Interviewer: The target is a bacteriocin immunity protein from Latilactobacillus: MKNMPISRQQQIVTLLINLKYELSRQDSIELTTECIDNLTQPELNDFMINVALNQFLKEMTNLIGFEGLKLNQNAAEIVAQLKELSLKKTGRSPLSSLLFSSLFGNW

The starting nanobody, numbered sequentially, is: QVQLVETGGGLVQAGGSLRLSCVASGGNSIILGVGWFRQAPGKERDFVAGIIWFDGSAYYQDSVKGRFTISRDNAKNTVYLQMNSLKPEDTAVYYCKAVGASRDRGYERYDVWGRGTLVTVSS

Here is the predicted structure of the unmutated complex.
Amino acid sequence: MKNMPISRQQQIVTLLINLKYELSRQDSIELTTECIDNLTQPELNDFMINVALNQFLKEMTNLIGFEGLKLNQNAAEIVAQLKELSLKKTGRSPLSSLLFSSLFGNW
Amino acid sequence: QVQLVETGGGLVQAGGSLRLSCVASGGNSIILGVGWFRQAPGKERDFVAGIIWFDGSAYYQDSVKGRFTISRDNAKNTVYLQMNSLKPEDTAVYYCKAVGASRDRGYERYDVWGRGTLVTVSS
Repeated sequence: MKNMPISRQQQIVTLLINLKYELSRQDSIELTTECIDNLTQPELNDFMINVALNQFLKEMTNLIGFEGLKLNQNAAEIVAQLKELSLKKTGRSPLSSLLFSSLFGNW
Repeated sequence: QVQLVETGGGLVQAGGSLRLSCVASGGNSIILGVGWFRQAPGKERDFVAGIIWFDGSAYYQDSVKGRFTISRDNAKNTVYLQMNSLKPEDTAVYYCKAVGASRDRGYERYDVWGRGTLVTVSS
């Protein structure tokens, strides 16, 4: 039984892959990769997705706040979008618009 | 890695229509997005239209908006470009581009291009 739209899972995974592309510090890259692995498992439901995403955001916030991780502008925007997805969507910030320039360039 | 093949190009009169197809095959990659680009003789390759994979959102160059439509068929791993009201300035080689990532390479993002399909619009 599929309890979650596949598009939400793919949305989060897409953002994490693009976040990984923007990161340069190895611990942040490994954290992000681990989250991608967790979210690409079969038979995920919304609860499992939220737990994994929230754990990732907690760890990432710790790296930024207490362990000196600096994010470039693109990475910071992606983390902000992931945080919105961990909460109820407000419908105000289209995720696809954020990704367009990153995937296809400034055309 | 994923391989892309474009089909559907050809010769058409101005005002006519064509549908291009981009079929993705090979690899166990997560597709993040697919776009169409074109290159006219003596010009740089230029963006035409793109689709974000997870929700199907489409983006267009202003000069083709309202005339071209990008769409996808996930079951066939295919992206289409429906081109209507074609003009001689649409004459170009059309390329599809995919952006993907695979577990085997630690989810590093990569670009792949097709070989292109020629579209000629005669006046």

Designer: Every structure and binding outcome here is predicted, not measured.

Interviewer: The first candidate carries nanobody mutations F54Q, Y59S and R109K. What happens?

Designer: F54 lies against target Q10, Q11, L95 and L99, Y59 against S96, S97 and F100, and R109 hydrogen-bonds to N18 and S102. Predicted affinity decreases sharply, with no reliable pose. Losing two rings and arginine's branched tip may all contribute.

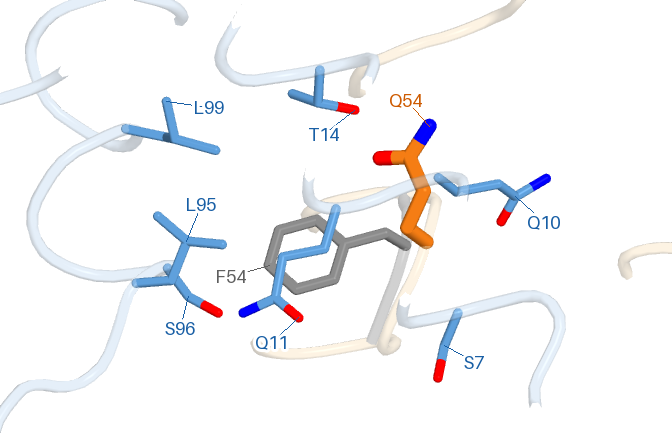
F54Q overlaid on the earlier pose, with the old side chain gray, the new orange, and target residues including Q11, L95 and L99 blue. Here and below, any dashes link polar atoms that lie close in one sampled model; some don't hold up in repeat predictions, and the text doesn't count them.

Interviewer: What about G33K, I51E and S57N?

Designer: G33 and I51 graze target F104, and S57 hydrogen-bonds to S96. Predicted affinity decreases. K33 reaches target F104 and W107, but the S96 bond disappears and the pose shifts. Binder L32 and F47 lose hydrophobic contacts, a plausible cost.

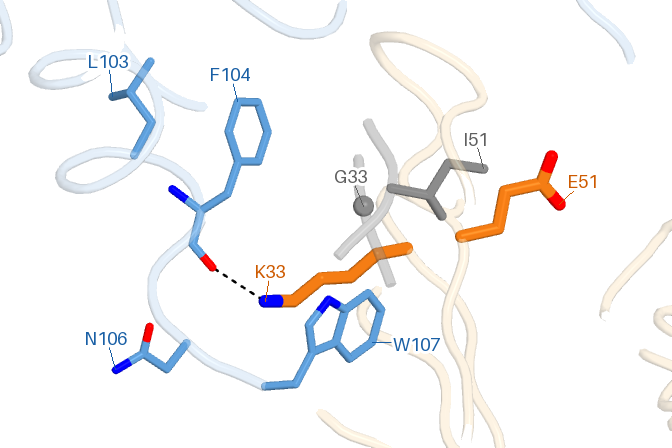
G33K and I51E with target L103, F104 and W107.

Interviewer: And F54W with Y59N?

Designer: F54 touches target L95 and L99, while Y59 bonds to the S96 and S97 backbone. Predicted affinity holds about steady. W54 trades the leucines for target I6 and T14, and N59 keeps only F100. Gains and losses may cancel, and the starting design stays.

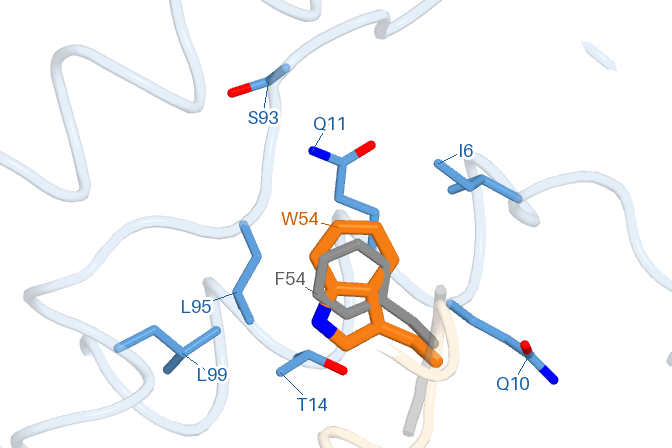
F54W with target I6, T14, L95 and L99.

Interviewer: How do G50N and K97Q fare?

Designer: G50 brushes target F104, and K97 bonds to L103's backbone. There is a large decrease in predicted affinity. No dependable pose emerges, so crowding by the larger N50 is only a guess.

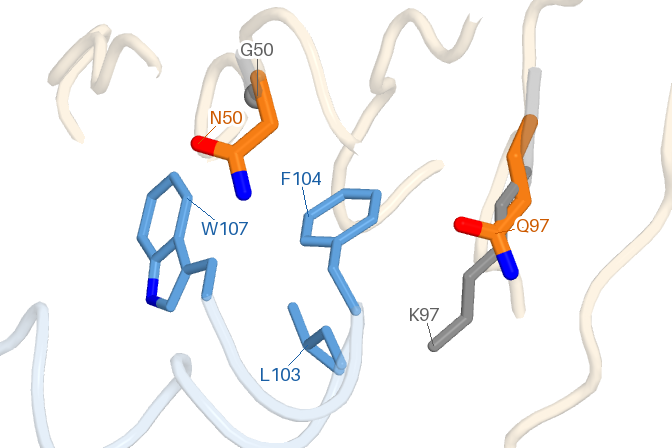
G50N and K97Q with target L103, F104 and W107.

Interviewer: What do I52A and Y107D do?

Designer: I52 rests on target S96 and L99; Y107 covers T33 and I36 and hydrogen-bonds to D37 and T40. Predicted affinity decreases. In a shifted pose, D107 forms a salt bridge with target K20, which apparently cannot repay shrinking both side chains.

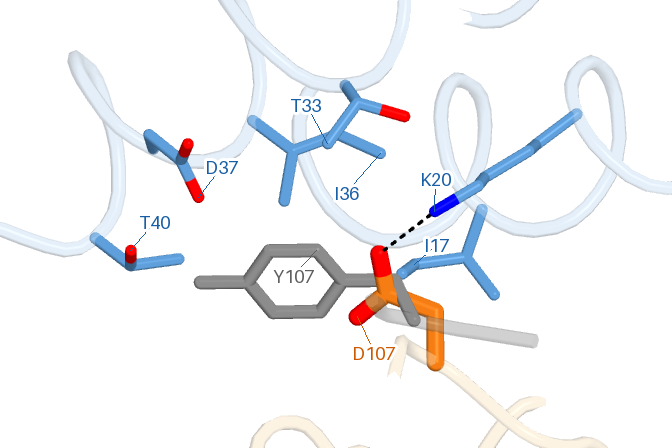
Y107D with target K20, I36, D37 and T40.

Interviewer: And R103K with Y107W?

Designer: Both old residues engage target D37, R103 through a salt bridge. Predicted affinity increases, making this the best design so far. K103 hardly reaches D37, while W107 bonds to it and lies against target K20, I36 and T40. The broader ring may suit this helical surface, though neither mutation is isolated.

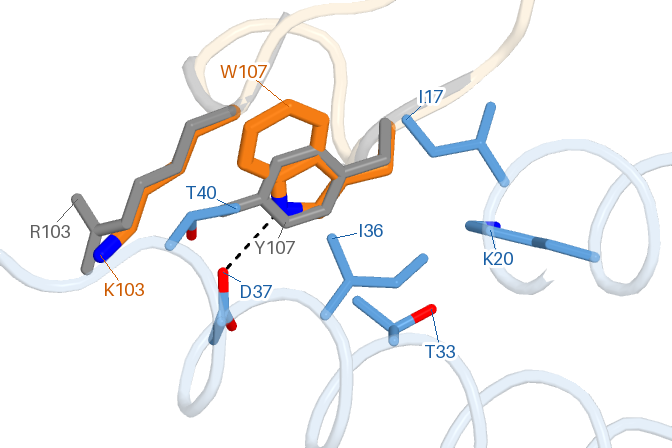
Y107W and R103K with target K20, I36, D37 and T40.

Interviewer: What about K97N alone?

Designer: K97 hydrogen-bonds to the target's L103 backbone. Predicted affinity increases, and N97 is carried forward. It only skims target F104, but binder I52 gains contact with F104, and binder F54 with L15 and, through a backbone hydrogen bond, Q11. A shorter side chain may let the interface settle.

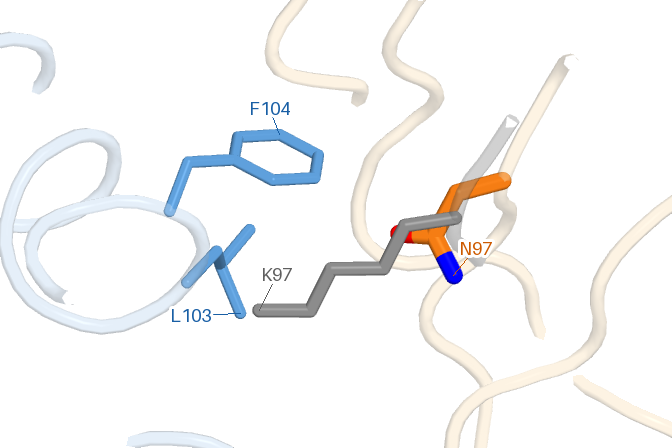
K97N with target L103 and F104.

Interviewer: And D55E?

Designer: D55 now only grazes target S96. The mutation decreases predicted affinity. E55 gains a hydrogen bond to S96 while binder N74 loses one to target M4, so the contacts offer no clear explanation.

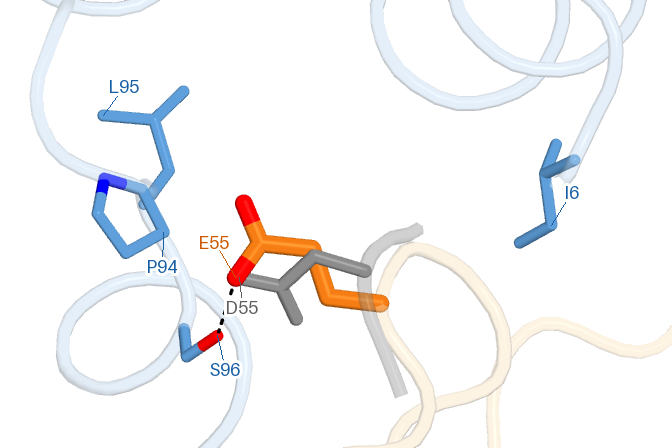
D55E with target P94, L95 and S96.

Interviewer: What happens with G106F?

Designer: G106's backbone bonds to target K20. Predicted affinity decreases steeply, leaving no trustworthy pose. This loop position probably needs glycine's small size or flexibility.

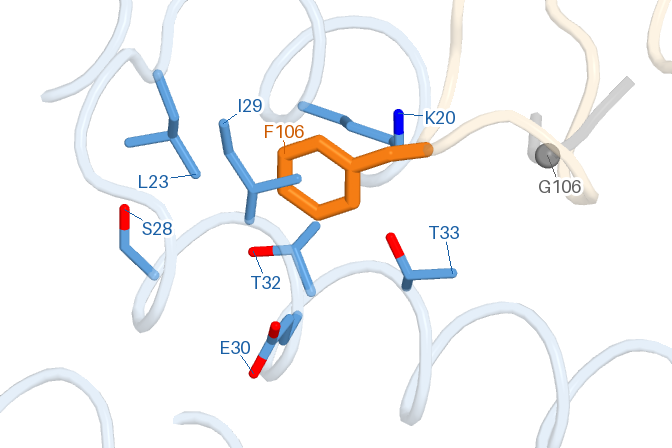
G106F overlaid on the earlier pose, with target K20, L23 and T33.

Interviewer: How about W107V and R109Y?

Designer: Binder W107 spans target I17, K20, I36 and T40; R109 bonds to N18 and S102. Predicted affinity decreases greatly, and the pose is uncertain. Valine presumably covers too little, and tyrosine is unlikely to reproduce arginine's bonds.

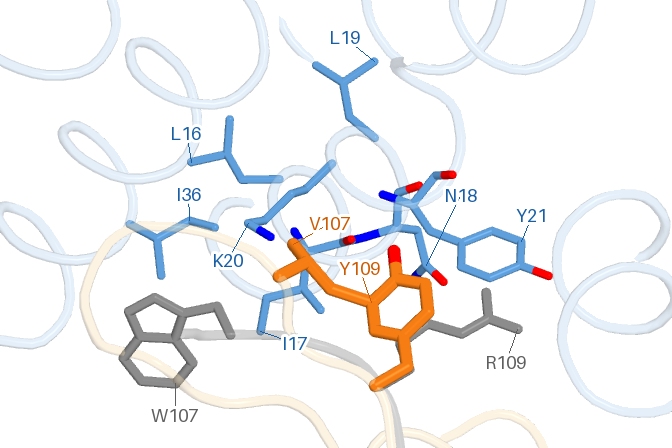
R109Y and W107V overlaid on the earlier pose, with target N18, K20, Y21 and I36.

Interviewer: And G33N?

Designer: G33 lightly touches target L103 and F104. A large decrease in predicted affinity follows. N33 contacts both and bonds to L103's backbone, yet binder R45, I52 and F54 each lose an interaction. As with lysine earlier, a side chain here may disturb the surrounding fit.

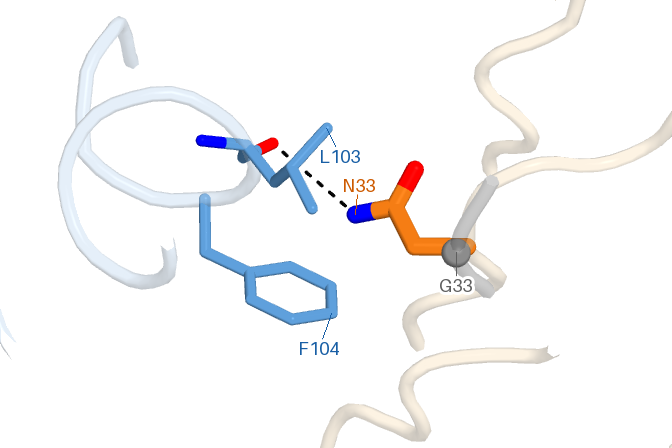
G33N with target L103 and F104.

Interviewer: What about L32M with R109L?

Designer: L32 sits against target T14, I17 and L103; R109 adds Y21 and L103 contacts to its hydrogen bonds. Predicted affinity decreases sharply, without a credible pose. Leucine's side chain cannot make those bonds, although M32 may share the blame.

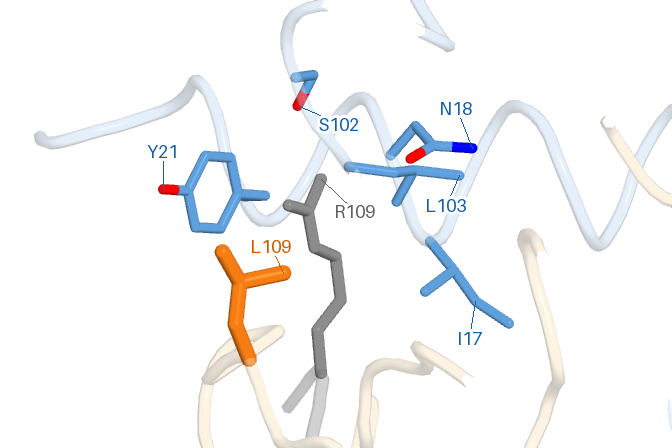
R109L overlaid on the earlier pose, with target N18, Y21 and S102.

Interviewer: How do F54Y and D111S fare?

Designer: F54 contacts target Q11, L15, G91 and L99, while D111 has no stable partner. Predicted affinity increases, and both are kept. Y54 retains aromatic packing and hydrogen-bonds to target Q81, a plausible benefit of its hydroxyl. S111 also lacks a partner but could act indirectly.

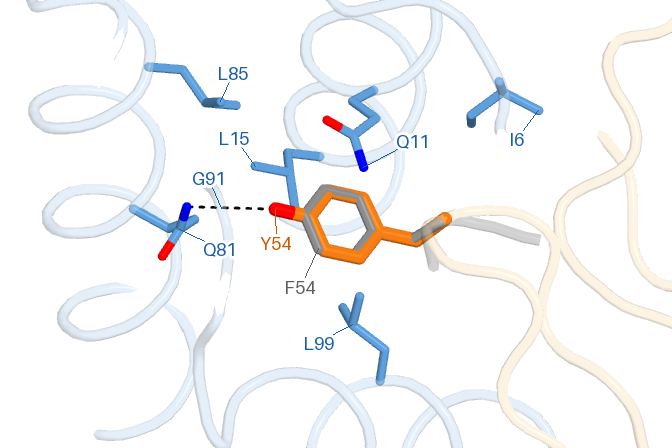
F54Y with target Q11, L15, Q81 and L99.

Interviewer: And I30T, I52V and D55M?

Designer: I30 touches target I17, I52 meets S96, L99 and F100, and D55 now bonds to S96. Together they increase predicted affinity, giving the best design so far. T30 keeps target I17, V52 meets L99, F100 and L103, and M55 rests on G91. More nonpolar contact may help, but no single mutation can be credited.

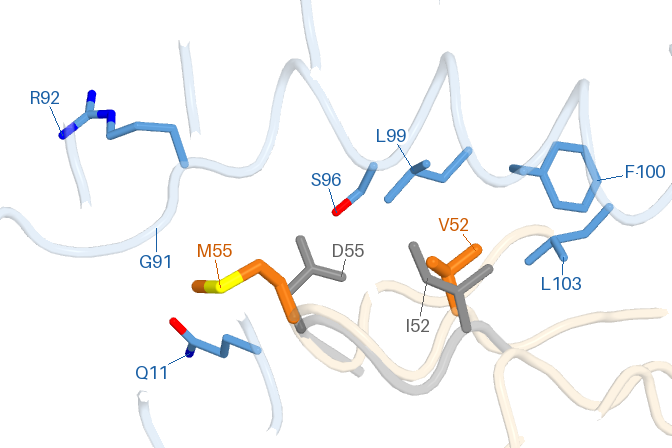
I52V and D55M with target G91, L99, F100 and L103.

Interviewer: What about Y54F, M55D and W107Y?

Designer: Y54 sits among target Q11, L15, Q81, L95 and L99, M55 on G91, and binder W107 across I17, K20, I36 and T40. Predicted affinity decreases greatly. D55 bonds to target S96, but Y107 lacks the T40 contact and binder E108 loses its salt bridge to K20. Many contacts survive, so the size of the drop is only partly explained.

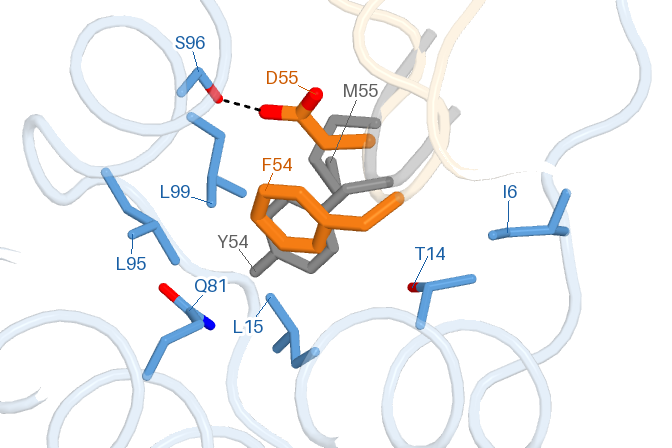
Y54F and M55D with target L15, Q81, L95 and S96.

Interviewer: And S57T, N97K and W107F?

Designer: S57 and N97 brush target S96 and F104 respectively, and binder W107 bonds to D37. This candidate decreases predicted affinity. T57 gains a bond to S96 and K97 makes only glancing contact, while F107 loses the D37 bond and T40 packing. The ring's missing donor and lysine's return could both matter.

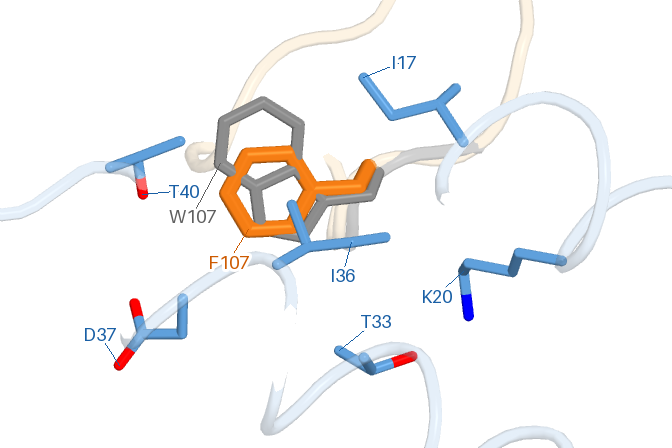
W107F with target K20, I36, D37 and T40.

Interviewer: What does Y54S do?

Designer: Y54 lies against target Q11, L15, Q81, L95 and L99. Predicted affinity decreases. S54 keeps L15 and bonds to Q11 through its backbone, but seems too small to reach the rest.

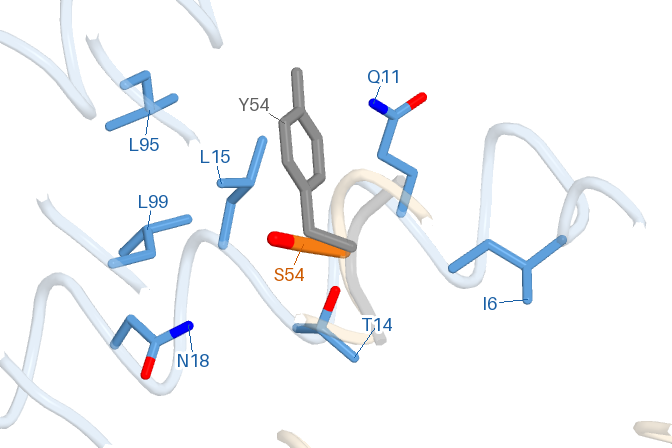
Y54S with target Q11, L15, L95 and L99.

Interviewer: And Y59M?

Designer: Y59 hydrogen-bonds to the target's S96 and S97 backbone and leans on S97 and F100. The result is a decrease in predicted affinity. M59 retains only F100, suggesting that hydrophobic contact alone recovers just part of tyrosine's role.

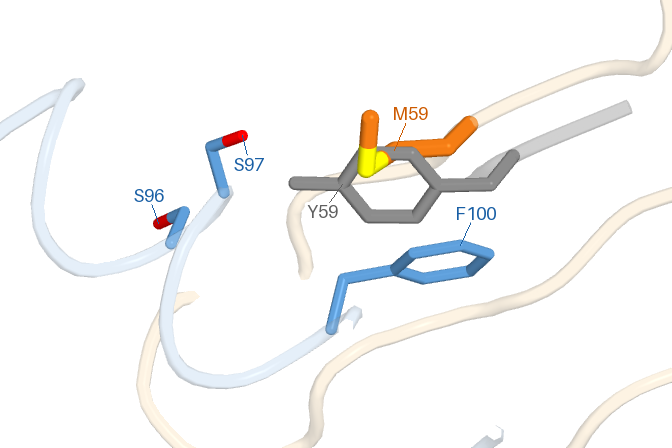
Y59M with target S96, S97 and F100.

Interviewer: Which design is best overall?

Designer: The one combining I30T, I52V, F54Y, D55M, K97N, R103K, Y107W and D111S. Its interface is confidently modelled, with a large increase in predicted affinity over the start: QVQLVETGGGLVQAGGSLRLSCVASGGNSTILGVGWFRQAPGKERDFVAGIVWYMGSAYYQDSVKGRFTISRDNAKNTVYLQMNSLKPEDTAVYYCNAVGASKDRGWERYSVWGRGTLVTVSS

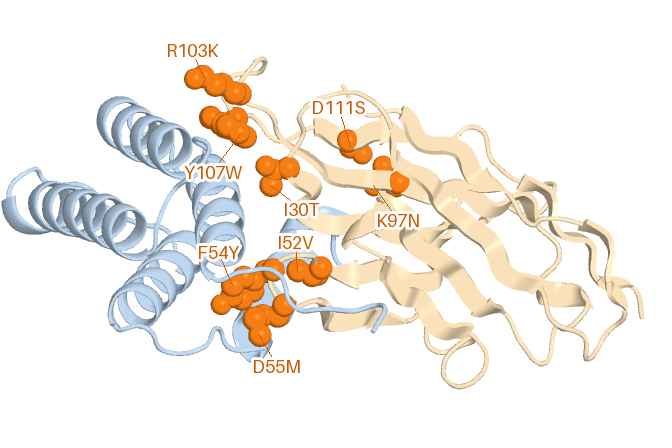
The final complex, with the target pale blue, the binder pale orange and mutated side chains as orange spheres.

Interviewer: What does this target want from a binder?

Designer: The predictions favor an aromatic residue at binder position 54, against target L15, L95 and L99, and tryptophan at 107, covering I17, K20, I36 and T40 while bonding to D37. They favor keeping binder Y59 and R109, which combine packing with hydrogen bonds, although R109 and position 107 only ever change alongside other residues. Nonpolar binder L32, F47, V52 and V99 cover the target's L99, F100, L103 and F104 patch.

Asparagine is preferred to lysine at binder position 97, and methionine at 55 belongs to a favorable combination. The predictions argue against replacing binder G33 or G106, and possibly G50, or shrinking the rings at 54 and 107. They also warn against valuing a new hydrogen bond without checking what the rest of the interface loses.